# Swapping side chains in a minibinder against a bacterial branched-chain-amino-acid transaminase

The surface covered by this 90-residue helical minibinder was a loop-rich patch of a bacterial branched-chain-amino-acid transaminase. A stretch rich in proline and alanine ran through it, with aromatic side chains and a few charges nearby. Every structure and binding outcome here was computed, and none was measured in an experiment.

Target sequence: MTTALAWLDGEYLQYDQMNLSPVTHSLSYASSVYEGMRSYGGKVFKCEEHLQRLQQSARLFKHDLHYTNASLTEACNELLKRNELQDAYIKIIVFYDEADVSFMGRGCHSKVVIFVLPFAPKAATTPYRLTTASWRRAPTDCHPYQAKTSSTYAISFLSFRDKDEAFDDVLFLSTSDTVCESSGSNIFFVKGSQLVTPTTEMALAGITRHVIIDELAPALDLQVIQRDISSSELGQFDGAFLCGTAMEITEVSGIDGVHYERNQWVELLITQYRKSVMHTRS

Starting binder: GLSIPIMKLNYFLTTFLAYNPEADEAYEAGGLSDDDIEKALEKYLSKSEFEDFMEGAEELEEAGIDLSYNDPRFRKLMRAFDKYQSQYAI

Predicted complex (target, then binder):
Amino acid sequence: MTTALAWLDGEYLQYDQMNLSPVTHSLSYASSVYEGMRSYGGKVFKCEEHLQRLQQSARLFKHDLHYTNASLTEACNELLKRNELQDAYIKIIVFYDEADVSFMGRGCHSKVVIFVLPFAPKAATTPYRLTTASWRRAPTDCHPYQAKTSSTYAISFLSFRDKDEAFDDVLFLSTSDTVCESSGSNIFFVKGSQLVTPTTEMALAGITRHVIIDELAPALDLQVIQRDISSSELGQFDGAFLCGTAMEITEVSGIDGVHYERNQWVELLITQYRKSVMHTRS
Amino acid sequence: GLSIPIMKLNYFLTTFLAYNPEADEAYEAGGLSDDDIEKALEKYLSKSEFEDFMEGAEELEEAGIDLSYNDPRFRKLMRAFDKYQSQYAI
């Protein structure tokens, strides 16, 4: 891969020109928030929605995020252009620097970095097999699920590394054995012509999840039920799929010993999602 | 894992198929030869992109692996590429 350019607080720098102090507050205390977006044919999909969620995450973690969504959008578009990328993953991280090593970190500055990586649109693939995660999602009063923060993904990392390599991803359960999310995606189930998905109380409010609920399912006359789902119900569904910025819509063929056949509604959703994201390359 | 030339080949092939559904259908049905794919990508890609793609294609040829959907060794490489990309996006 060629050396990529990143954006750090208004400057365009080669990836290897960026350095982090080991005493950076966010390294010690997991005080960073972030977003991940995709571009298709040079256009960033749901850019405003992602940036609004970044602003929400930043507010929760007390970051002083000075950049407007318009200026961050311009930086993302310029990075795609300078890196000569049309189909890419775009990551934005807001973090506290090393200016104050105290836990309170009030002397820290909120820094913003944006970088881009080549990322092909998803082709037809073998469905994913999931296994129940070795760790659980915390109760709602133990974790700020409204923010996309680095601290959530420490547990995803541990559970993903613990899983048997025969499985593609993990499924997190709550401490009450309700279904939450995968390591980095939301999950939906199919029952007849209905989609069933957990609420966002113990799962990220995914942008792709929102597209399915508000745009794709209505266009197909599919009802969406948002409710708690007991792990004991997994065998009662006709199909399942993951959704997320990188995952797009990916069919699930099984969760541990529960098997799902390919489902025609999931295949239609995949097709409609592709239509909504695909643009003529420029 | 995946070599850099094979990763670039997978990036370009996967992107081409995603934007060309009729080609994708033919590819998954096993109806495109390696030569068909290479000719299509030469038209689709810039010169420098095609040179990067062909570096990967030469590596596959040296390993005796077709870039066909019918070759299970190549399908394994395509799946490995997809999983590698998924690691960025959490």

In the starting model, binder helices 1 and 5 shared the target stretch from P118 to K122. Helix 1 also reached target D87 and M278, while helix 5 reached target Y89 and D168. Each mutant was made from, and compared with, the baseline, meaning the best design up to that point.

## K43A

K43A was classed as strongly reducing predicted affinity. Binder K43 sat in helix 3 without any lasting contact with the target, yet the alanine mutant could not be placed reliably. The contacts did not explain this. The starting pose may have been easy to upset, so a loss like this need not mark a key interface residue.

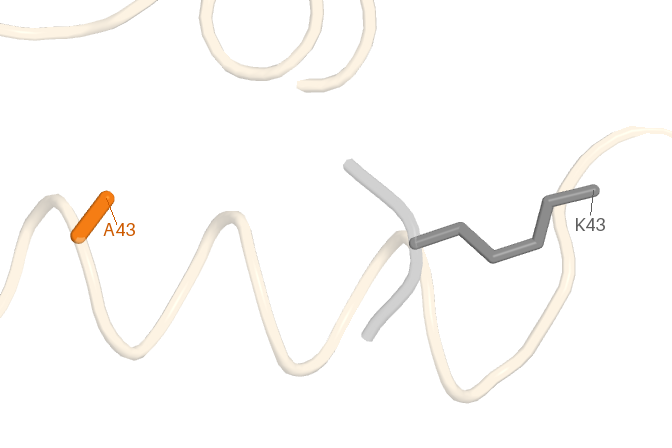
K43A is overlaid on the earlier pose, with the old side chain gray and the new one orange, and no target residue (blue in close-ups) near enough to draw. Each close-up shows one of several predicted models, with close polar atoms joined by dashes; the text counts only contacts that most of the models share.

## Y11K/T15F

When Y11K/T15F was introduced, predicted binding was greatly weakened. In binder helix 1, Y11 had hydrogen-bonded to the backbone of target D87 and lain against target P118, F119 and A120, while binder T15 rested on target P121. The mutant had no dependable bound position. Losing the aromatic ring or crowding the proline could each have been responsible.

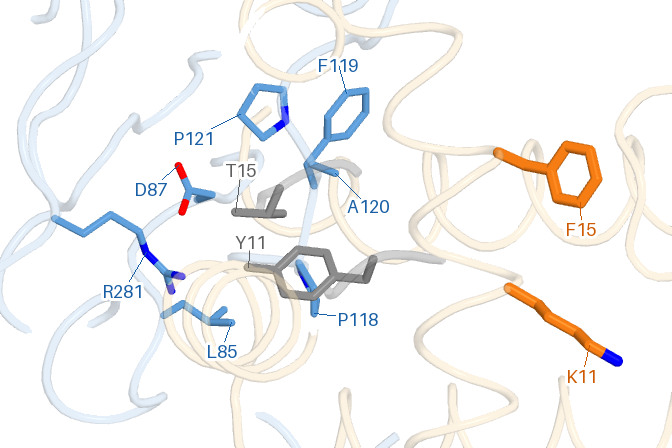
Y11K/T15F is overlaid on the earlier pose near target D87, P118, F119, A120 and P121.

## Y44A/D82Y

Following Y44A/D82Y, the target was expected to be bound far worse than by the baseline. Binder Y44 in helix 3 had only grazed target R281, whereas binder D82 in helix 5 had formed a salt bridge with target K122. No convincing complex remained. The lost charge pair was the obvious suspect, although removing a large ring could also have disturbed the binder's fold.

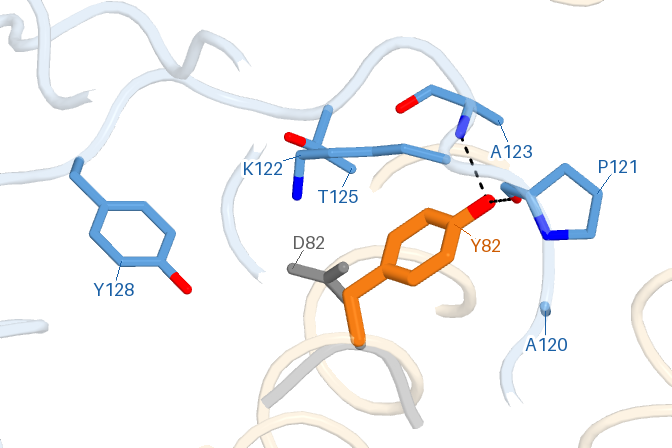
D82Y is shown with target residues including P121, K122 and Y128.

## Y11N

Y11N fell in the strongly affinity-reducing class by prediction. Asparagine can donate a hydrogen bond, but it is much shorter than tyrosine and has no ring to cover target P118, F119 and A120. The binder's placement became uncertain. As a single swap, this suggested that binder position 11 needed tyrosine's reach or broad surface.

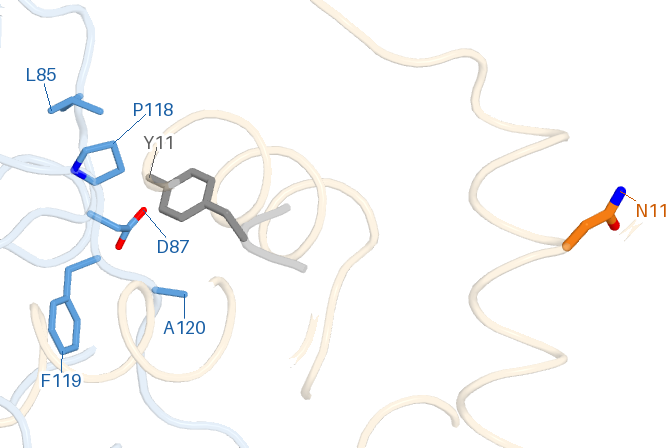
Y11N is overlaid on the earlier pose beside target D87, P118, F119 and A120.

## A18Q/Y44D

Introducing A18Q/Y44D sharply weakened modelled binding. Binder A18 in helix 1 had fitted against target P121, and binder Y44 had skimmed target R281. The mutant found no settled arrangement. Glutamine may have been too large beside the proline, or aspartate a poor substitute for the ring in helix 3.

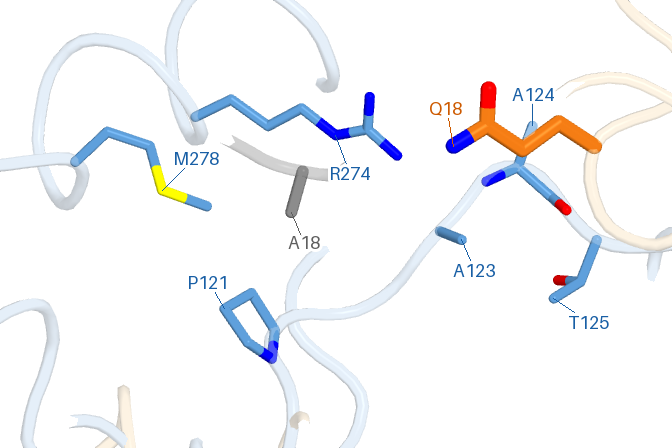
A18Q is overlaid on the earlier pose near target P121, A123, R274 and M278.

## Q85D/Y88H

After Q85D/Y88H, the target was predicted to be held far less well. In binder helix 5, Q85 had contacted target F119 and A120 and hydrogen-bonded to the latter's backbone. Binder Y88 had nestled among target Y89, L117 and F119.

No trustworthy pose survived. Aspartate lacks glutamine's hydrogen-bond donor and histidine offers less nonpolar surface than tyrosine, so either swap could have suited this greasy patch poorly.

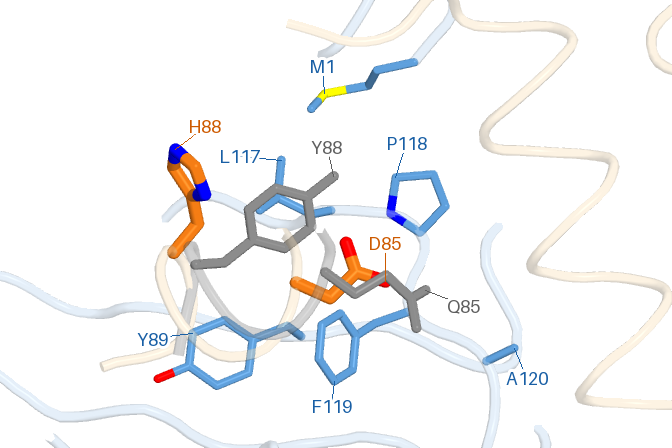
Q85D/Y88H is shown with target Y89, L117, F119 and A120.

## Y44Q/R79K

For Y44Q/R79K, the computed verdict was a large loss of affinity. Binder R79 in helix 5 had leaned on target T126 and formed a salt bridge with target D168, while binder Y44 was peripheral. Lysine kept the charge, but the complex became ill-defined. Every swap of binder Y44 had come with another, so the blame could not be assigned.

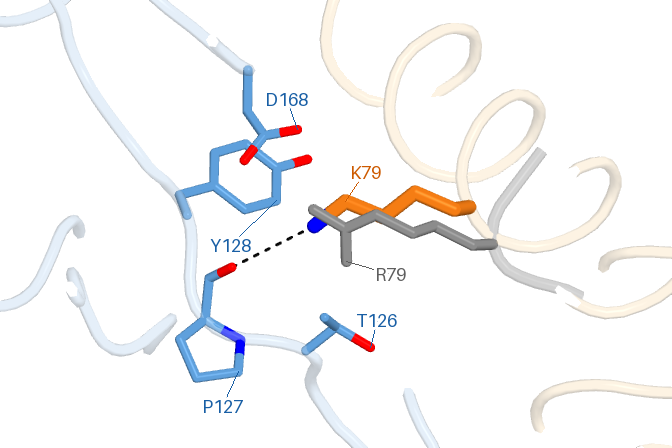
R79K is shown with target T126, P127, Y128 and D168.

## Y11R/E28R

With Y11R/E28R in the baseline, predicted binding was much weaker. Binder E28 in helix 2 had only brushed target A124, and the mutant could not be positioned with confidence. Arginine joined lysine and asparagine as a replacement for binder Y11 that accompanied a large loss. That fitted a preference for an aromatic ring against target P118 and F119, though the charge reversal at binder position 28 may have contributed.

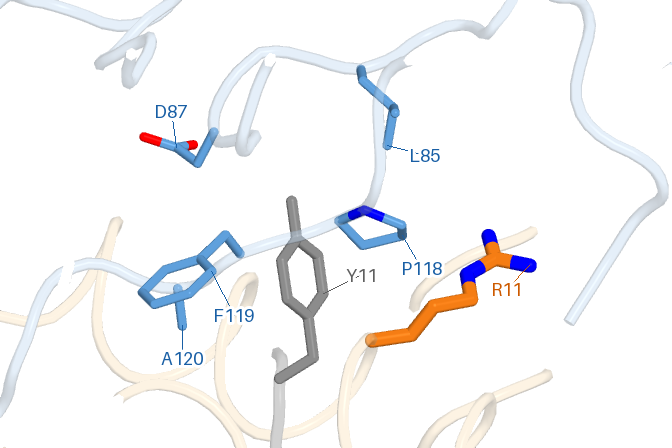
Y11R is overlaid on the earlier pose beside target D87, P118, F119 and A120.

## Y19E

Following Y19E, binding was expected to be far worse than the baseline's. Binder Y19 in helix 1 had hydrogen-bonded to target D87 and the backbone of target G41, while pressing against target D87, P121, M278 and R281. Glutamate left no reliable binding mode. It removed the ring and probably brought a negative charge close to target D87.

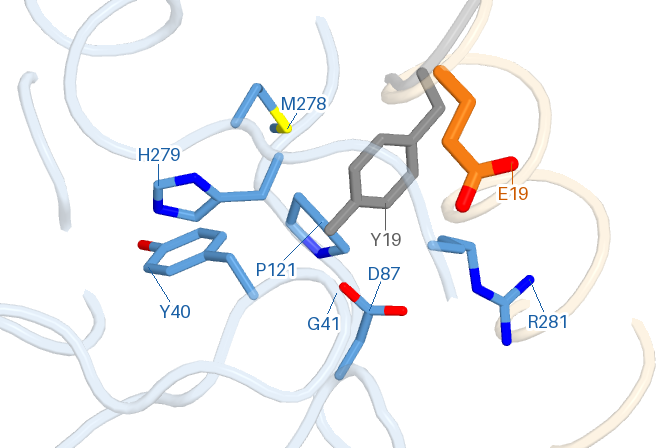
Y19E is overlaid on the earlier pose among target G41, D87, P121, M278 and R281.

## A89W

A89W was classed as heavily reducing predicted affinity. Binder A89, at the end of helix 5, had tucked against target Y89 and A246. With tryptophan there, the model gave no clear placement, plausibly because a space suited to a methyl group could not take an indole ring.

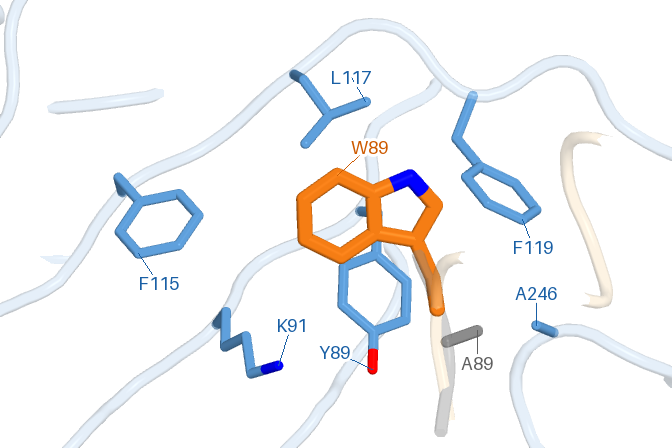
Binder A89W is shown with target Y89, K91, L117, F119 and A246.

## Y19S

When Y19S was introduced, predicted binding was weakened, though less than with Y19E. Serine lost both of the tyrosine's hydrogen bonds and kept only a faint contact with target R281, while binder T15 picked up contacts with target D87 and A120. Together, the two mutants suggested that losing the tyrosine was costly and that an acid added a further penalty. The starting design remained the baseline.

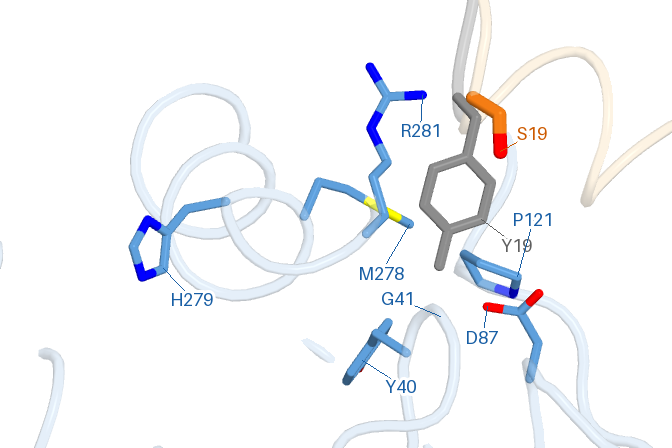
Y19S is shown among target G41, D87, P121, M278 and R281.

## D24N/S86V

Following D24N/S86V, the target was predicted to be bound better than by the baseline. Binder S86 in helix 5 had made only glancing contact with target F119, K122, Y128 and M247, whereas valine settled against that methionine. Binder position 24 in helix 2 traded a marginal contact with target R274 for one with target A123. Elsewhere, binder K83 gained packing against target D168, and binder I90 lost its packing against target S183.

A nonpolar side chain meeting methionine was the likelier explanation, but neither swap was tested alone. Both were carried forward in the new baseline.

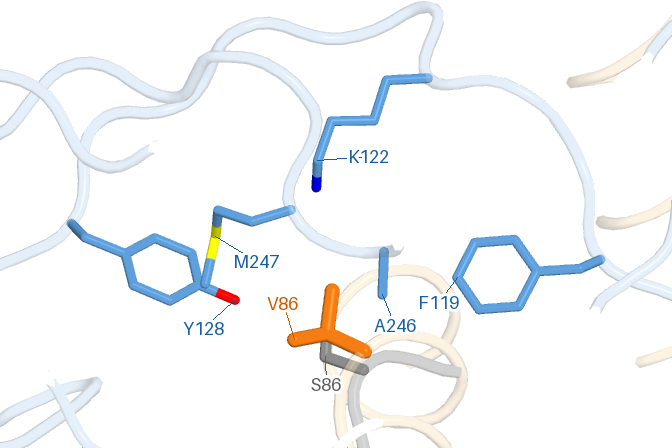
S86V is shown with target F119, K122, Y128, A246 and M247.

## L17K/N24S

L17K/N24S came out as affinity-reducing in the prediction. Binder position 17 in helix 1 only grazed target A123 with either side chain, and serine at binder position 24 kept no regular target contact. The salt bridge between binder D82 and target K122 also disappeared, although neither partner had been changed. That indirect loss may have explained the decline, and the baseline kept L17 and N24.

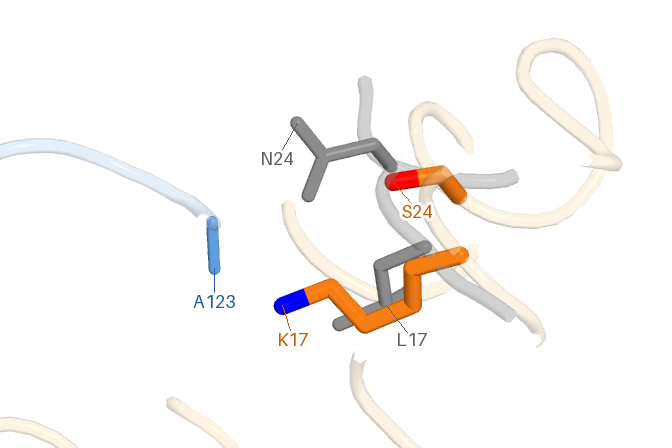
L17K/N24S is shown with target A123.

## R79H

When R79H was introduced into the baseline, predicted binding improved. In this baseline, binder R79 had rested only on target T126, without the salt bridge seen at the start. Histidine kept that contact, added packing against target Y128 and D168, and hydrogen-bonded to the aspartate. Binder T14 also gained contacts with target K122 and A123, as did binder Y27 with target A124.

A compact polar ring apparently fitted here better than a long, flexible cation. This was compatible with the loss in the R79K double mutant, although that had a different background. R79H was kept.

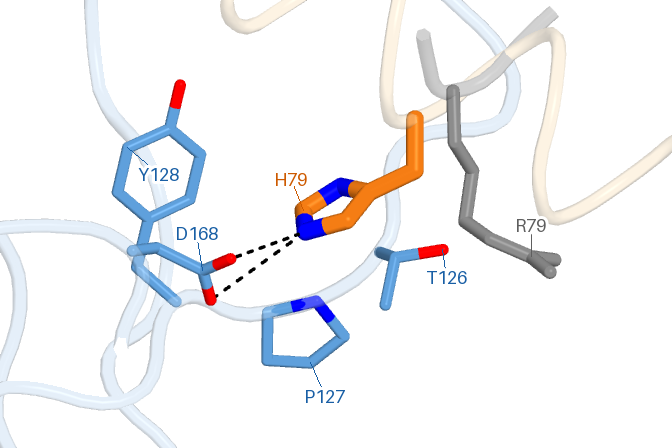
R79H is shown with target T126, P127, Y128 and D168.

## D24N/R79H/S86V and what the target wanted

The best design overall carried D24N/R79H/S86V. It was predicted to bind far better than the start, with a confidently modelled interface.

Final binder: GLSIPIMKLNYFLTTFLAYNPEANEAYEAGGLSDDDIEKALEKYLSKSEFEDFMEGAEELEEAGIDLSYNDPRFRKLMHAFDKYQVQYAI

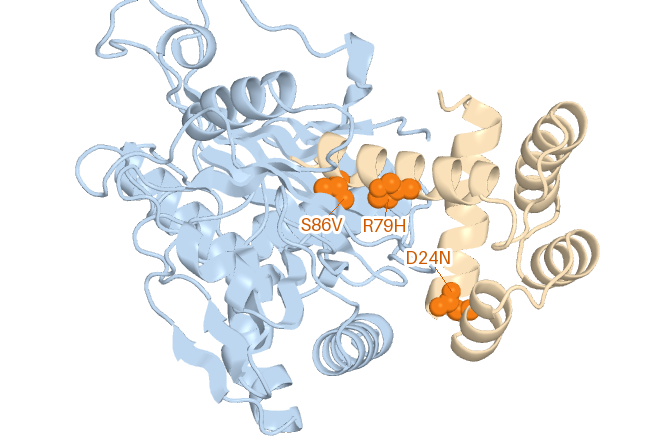
The whole final complex is shown with the target pale blue, the binder pale orange and the D24N/R79H/S86V side chains as orange spheres.

In binder helix 1, the predictions favored tyrosines at positions 11 and 19, each combining broad packing with hydrogen bonding around target D87. Single swaps supported both. Small side chains at binder positions 15 and 18 appeared to suit target P121, though that evidence came from double mutants.

In binder helix 5, they favored histidine at 79, beside target Y128 and D168, and alanine over a bulky ring at 89. Paired swaps pointed more tentatively to an acid at binder position 82 for target K122, an amide at 85 for the backbone of target A120, valine at 86 for target M247, and tyrosine at 88 for target L117. Binder N24 came along with the valine, and its own contribution stayed unknown.

The predictions argued against replacing either helix 1 tyrosine with a small polar or charged residue, putting an acid near target D87, or crowding binder position 89. They favored keeping those established contacts while improving the fit of loosely engaged side chains.